# Shaping a minibinder against a Brevundimonas acyl carrier protein

The target was the acyl carrier protein of an unclassified Brevundimonas, a member of a family that carries growing chains during fatty acid synthesis.

Target sequence: MERETIYSEIKEYLVSAFDVPRDLITPEADLVEQLNLDSIDAIDLMVQLKEITGRKIEPDEFRGIRTIDDVLNLAQKKHAQG

The starting design was a helical minibinder of 69 residues: SKREIFYVTAAEFLNIIQDILDEVEAEAAASGEDPKKAKKSALEIIRPKFRPLAKEKEAELEAAMEEEQ

The predicted pose of the binder on its target:
Amino acid sequence: MERETIYSEIKEYLVSAFDVPRDLITPEADLVEQLNLDSIDAIDLMVQLKEITGRKIEPDEFRGIRTIDDVLNLAQKKHAQG
Amino acid sequence: SKREIFYVTAAEFLNIIQDILDEVEAEAAASGEDPKKAKKSALEIIRPKFRPLAKEKEAELEAAMEEEQ
Repeated sequence: MERETIYSEIKEYLVSAFDVPRDLITPEADLVEQLNLDSIDAIDLMVQLKEITGRKIEPDEFRGIRTIDDVLNLAQKKHAQG
Repeated sequence: SKREIFYVTAAEFLNIIQDILDEVEAEAAASGEDPKKAKKSALEIIRPKFRPLAKEKEAELEAAMEEEQ
């Protein structure tokens, strides 16, 4: 699955599920500081990421995530590793 | 900090919620229902149940940090 497709799916999910203004969603956007996601929102997003990649996200993998770009990197890594 | 509270809280609940949704998926498949739709519906029910628990955890961590001044 292409990175661009993953980005589009995540972006639409953030808008629809969390009412995040589309203008705030950029690869550099910090999930906490700029998008104001709380911990349950982040879990919801990780669950969506599992749907996209087919792979469960482990807590240690989430620890380093700060930005949308980090989420995309994780998604591509999970998808590629199978 | 706000970021540390975020990670600790998310880590506590992530596996629990994923396991619940895996079970929902298996039950939907067994009964011939759409697993993706069943998981979405379950998450909408689960979210308001877990959000207060996460808020409690966040409050505990925040209070502990304030006491360390």

The site covered the target helix running from S39 to E51 and the neighbouring loops. It combined nonpolar residues, including I40, I43, V47, P59 and F62, with acidic D38, D41 and D44 and basic K50, K56 and R63. All structures were computed, and whether a replacement strengthened, weakened or maintained binding was likewise decided by calculation, without measurement.

## The charged margins

The first candidate, L21E+D22E+E58H, had lower predicted affinity than the starting design. Binder L21 had rested against target V47, D22 had formed salt bridges with target K50 and K56, and E58 had hydrogen-bonded to target S39. The candidate could not be placed reliably on the target, so its contacts were unknown. A carboxylate beside nonpolar V47 was a plausible liability, but the three replacements could not be separated.

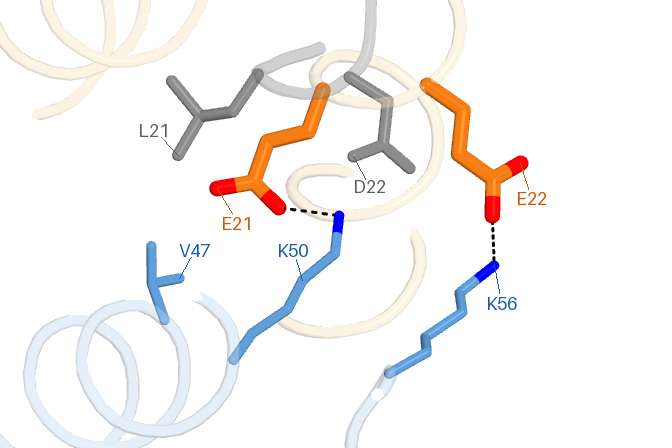
L21E and D22E near target V47, K50 and K56, with old side chains in gray, new ones in orange and target residues in blue. Each close-up shows one of several predicted models, with close polar atoms joined by dashes; only those that persist from model to model count as bonds in the text.

K2L+D22E+R51A was predicted to be damaging. Binder position 2 made no lasting contact in either form. E22 kept its negative charge but only grazed target K50 and K56, while alanine at 51 gave up arginine's salt bridges to target D38 and D41 and most of its contact with I40. Binder R47 gained a bridge to D41, apparently too little to offset the losses on both sides.

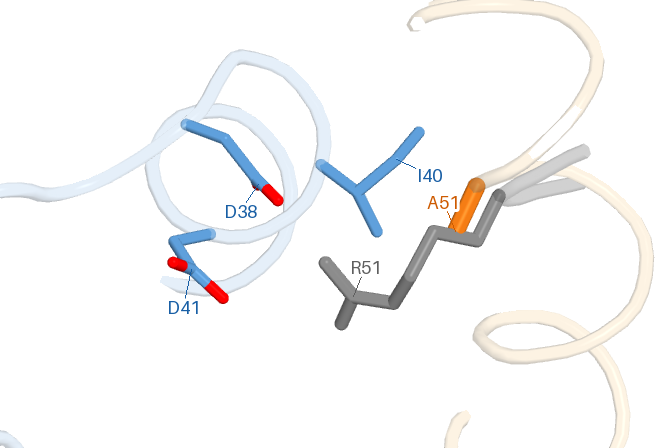
R51A beside target D38, I40 and D41.

D19N was predicted to be tolerated, though it was not adopted. Neutral asparagine lost the salt bridge to target K56, and binder A10 lost contact with target S39. The bridge therefore seemed dispensable, perhaps because binder D22 also paired with that lysine.

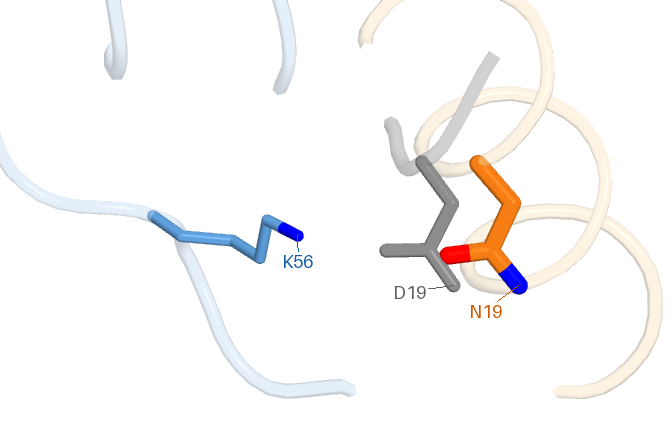
D19N beside target K56.

## The centre and its neighbours

With A10V, predicted affinity was much higher, and this candidate became the working design. Valine, in binder helix 1, met the same target residues as alanine, S39 and F62, and its two extra methyl groups probably filled the space between them more completely. Nearby, binder E4 gained a salt bridge to target R63, and binder Y7 reached target G64.

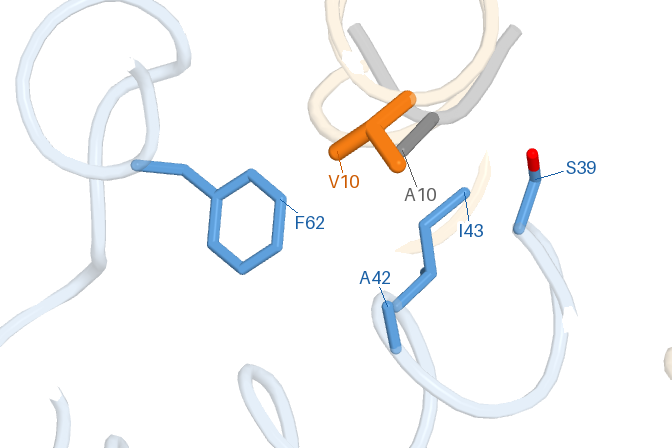
A10V among target S39, A42, I43 and F62.

E4F+L43R+F50W gave far lower predicted affinity. Phenylalanine at binder position 4 abandoned the bridge to target R63. In helix 2, R43 replaced a marginal leucine contact with hydrogen bonds to target Y13 and Q48 and a salt bridge to D44, while W50 spread across target I40, I43 and D44. However, binder L14 shifted from target I43 and P59 to M46, and Y7 left G64. The bulkier helix 2 may have disturbed the seating of helix 1, although no single replacement could be blamed.

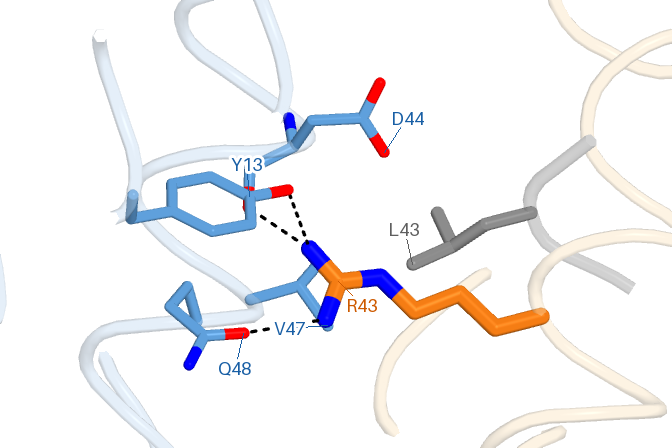
L43R among target Y13, D44, V47 and Q48.

Predicted affinity was lower with L14F. The ring kept leucine's contacts with target I43 and P59 and added M46 and K56, but binder F6 and V10 both lost target F62, and N15 lost P59. The larger side chain appeared to extend its own reach at its neighbours' expense.

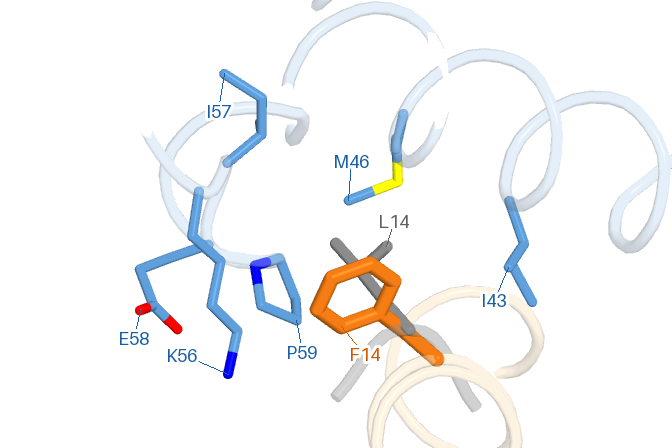
L14F among target I43, M46, K56, I57, E58 and P59.

A11I was predicted to be damaging. Alanine had only brushed target P59, whereas isoleucine lay against both P59 and R63. The contacts alone did not explain the result, though a branched side chain may have crowded this spot.

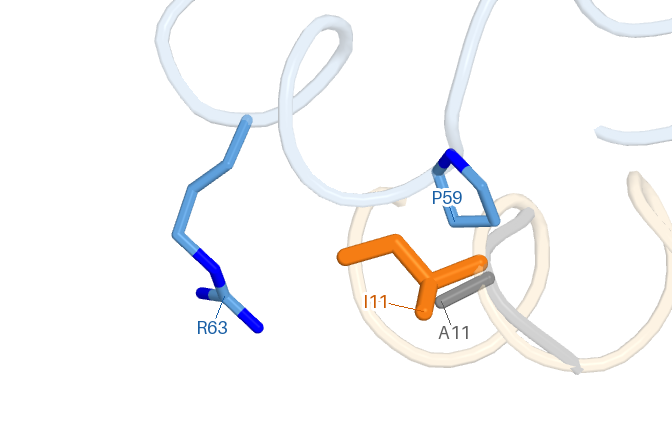
A11I beside target P59 and R63.

## Around target R63, I40 and K56

The Y7K candidate had lower predicted affinity. Binder Y7 had lain along target F62, R63, G64 and I65 and hydrogen-bonded to the I65 backbone. Lysine reached only R63, with a hydrogen bond to its backbone. Binder R3 and E4 also lost their bridges to target E33 and R63, although binder E25 gained one to target K50. A flexible, charged chain seemed a poor substitute for a broad ring along this loop.

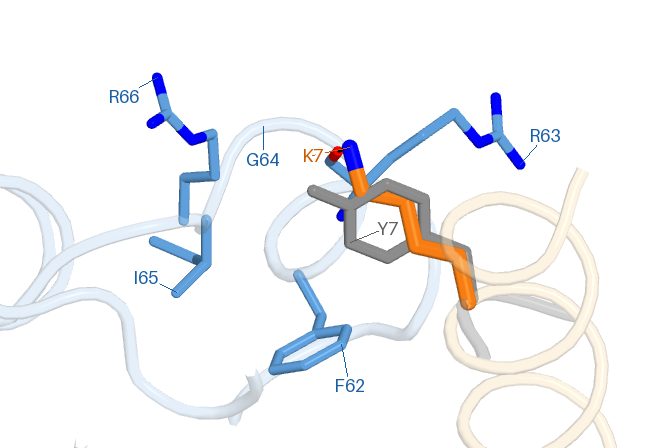
Y7K beside target F62, R63, G64, I65 and R66.

F50T, in binder helix 2, was predicted to be damaging. Both side chains made only glancing contact with target I40, so the interface offered no clear explanation. Threonine's weaker preference for helices, or poorer packing within the binder, might have contributed.

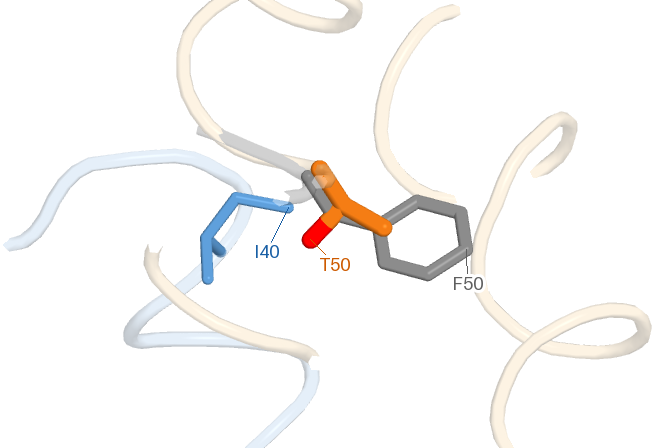
F50T beside target I40.

Q18M left predicted affinity essentially unchanged and was not kept. Glutamine had touched target K56 and hydrogen-bonded to the backbone of I57. Methionine could not make that bond but lay against target M46, V47, K50 and K56, suggesting an even trade of a polar contact for wider nonpolar coverage.

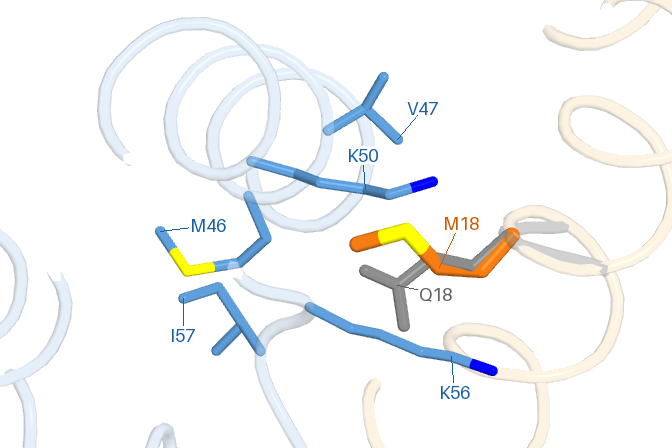
Q18M among target M46, V47, K50, K56 and I57.

For Y7N, predicted affinity was lower. Asparagine only skimmed target F62, R63 and I65, and the backbone hydrogen bond disappeared. As with lysine, the bridges from binder R3 to target E33 and from E4 to R63 were lost, while E25 gained one to K50. Hydrogen-bonding capacity was apparently insufficient without tyrosine's length and surface.

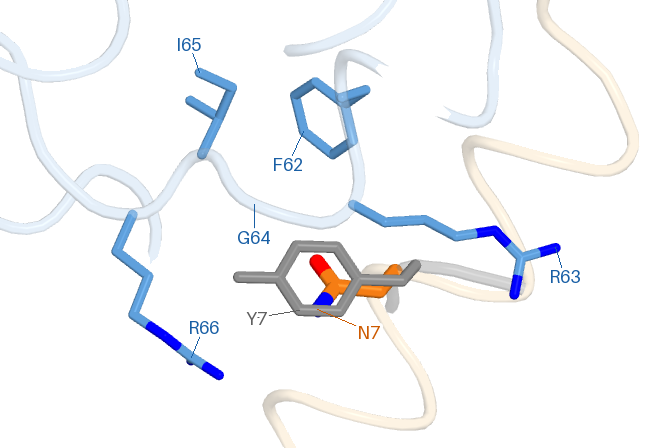
Y7N beside target F62, R63, G64, I65 and R66.

E4D+Y7F+F13I was predicted to be severely damaging. The shorter D4 no longer reached target R63. F7 retained target F62 and R63 but lost G64 and I65, and had no hydroxyl to offer the backbone. I13 made firmer contact with target I40 and I43 than phenylalanine had, while binder R3 lost its bridge to target E33. The result was consistent with a role for the tyrosine hydroxyl, without isolating it.

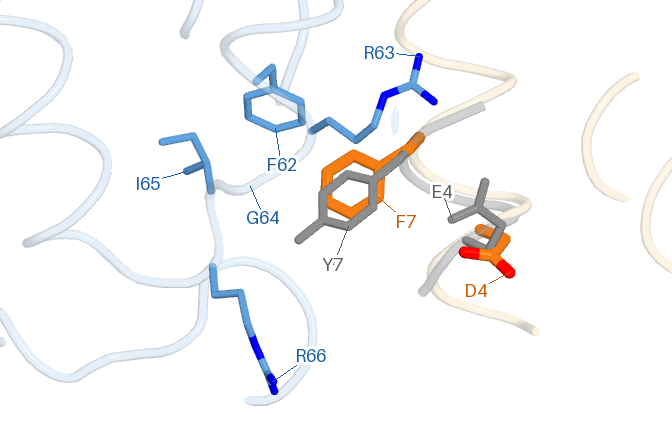
Y7F and E4D beside target F62, R63, G64, I65 and R66.

Q18Y+A29K+K55R was predicted to be advantageous and became the working design. Y18 preserved glutamine's hydrogen bond to the target I57 backbone, added one to the M46 backbone and lay against V47, K50 and K56. Binder position 29 stayed clear of the target, and R55 came only faintly into contact with target D38. Binder D19 and D22 lost their bridges to target K56 and K50, respectively, and binder R47 left target I40. Tyrosine, combining nonpolar coverage with hydrogen bonding, was the likeliest contributor, but it was not tested alone.

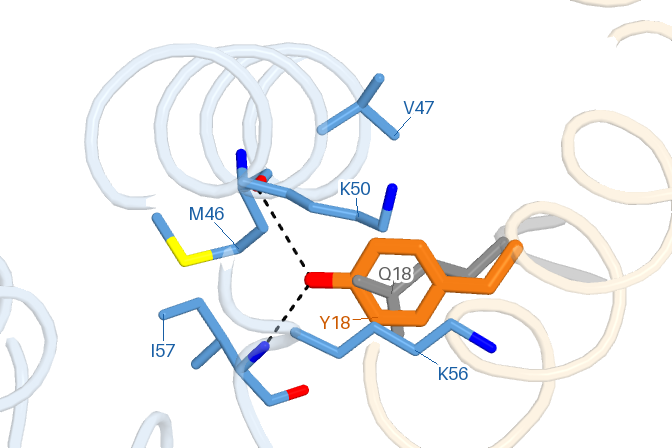
Q18Y among target M46, V47, K50, K56 and I57.

## The R63 loop and the face around target D44

In this new background, Y7K gave lower predicted affinity. Lysine again engaged only target R63, giving up tyrosine's contact with F62 and its bond to the I65 backbone. No neighbouring bridges were lost this time, which pointed more directly to the value of tyrosine's own contacts.

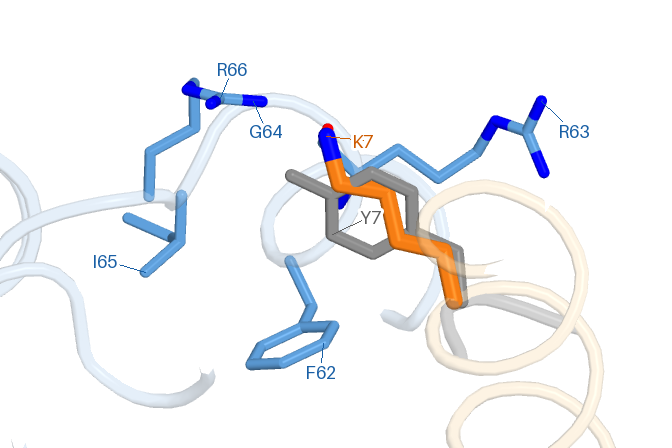
Y7K next to target F62, R63, G64, I65 and R66.

A11I, applied to the same working design, was predicted to be damaging. Isoleucine pressed against target P59 and R63, where alanine had hardly met P59. Binder R47 regained target I40, but L14 lost P59 and R3 lost target V32, supporting the inference that bulk here interfered with the fit of helix 1.

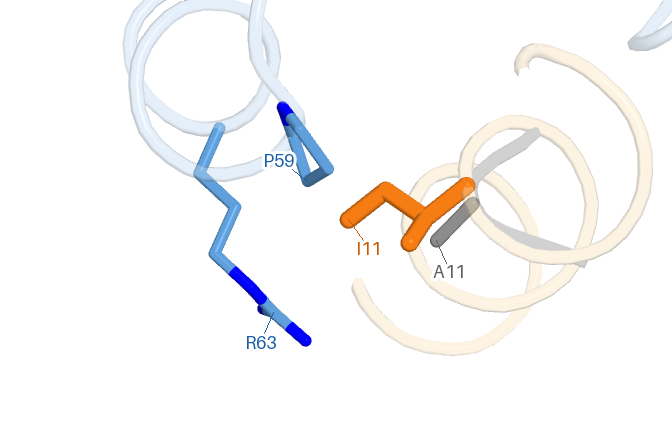
A11I next to target P59 and R63.

Predicted affinity was higher with R47K, which was carried forward. Lysine, in binder helix 2, kept arginine's salt bridge to target D44 and also lay against I40 and D44. Its slimmer end may have settled more easily onto this mixed nonpolar and acidic surface. The gain came even though binder E44 approached the like-charged target D44 and binder F6 lost target D38.

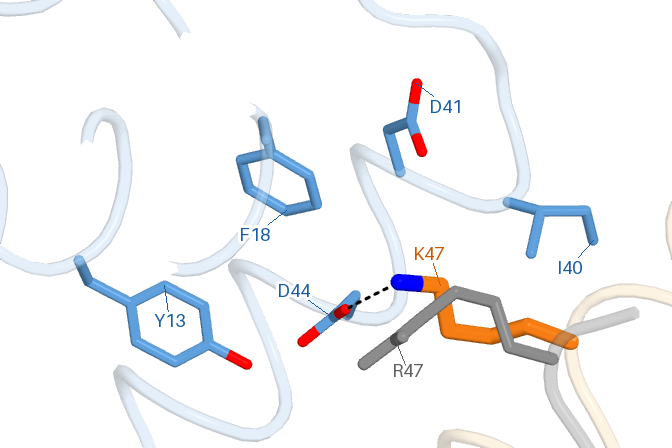
R47K among target Y13, F18, I40, D41 and D44.

## What the predictions favored

The best design carried A10V+Q18Y+A29K+R47K+K55R. Its modelled interface was confident, and its predicted affinity was far higher than at the start.

Final sequence: SKREIFYVTVAEFLNIIYDILDEVEAEAKASGEDPKKAKKSALEIIKPKFRPLAREKEAELEAAMEEEQ

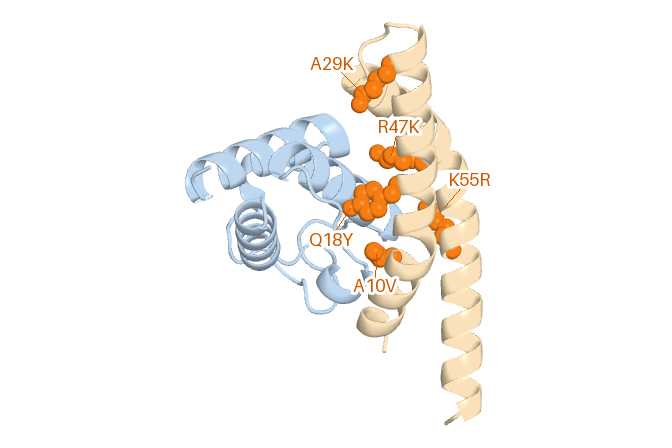
The final complex, with the target in pale blue, the binder in pale orange and side chains that differ from the start as orange spheres.

The predictions favored a closely fitted helix 1, with valine at binder position 10 against target S39 and F62, leucine at 14 against I43 and P59, and a small alanine at 11. Tyrosine suited position 7, where it covered the target loop and bonded to its backbone. It was also favored at 18, beside target K56, though only in combination. Binder F6, I17 and L21 supplied further nonpolar contact, but were not varied individually.

In helix 2, the predictions favored lysine at 47 facing target D44 and phenylalanine over threonine at 50. The bridges from binder R51 to target D38 and D41, from E4 to R63 and from D22 to K56 appeared worth keeping, although the evidence came from combined replacements, while the charge at 19 was expendable. The changes to avoid were isoleucine at 11, phenylalanine at 14 and the loss of tyrosine at 7. Extra contacts did not reliably raise predicted affinity, particularly when they displaced those of neighbouring residues.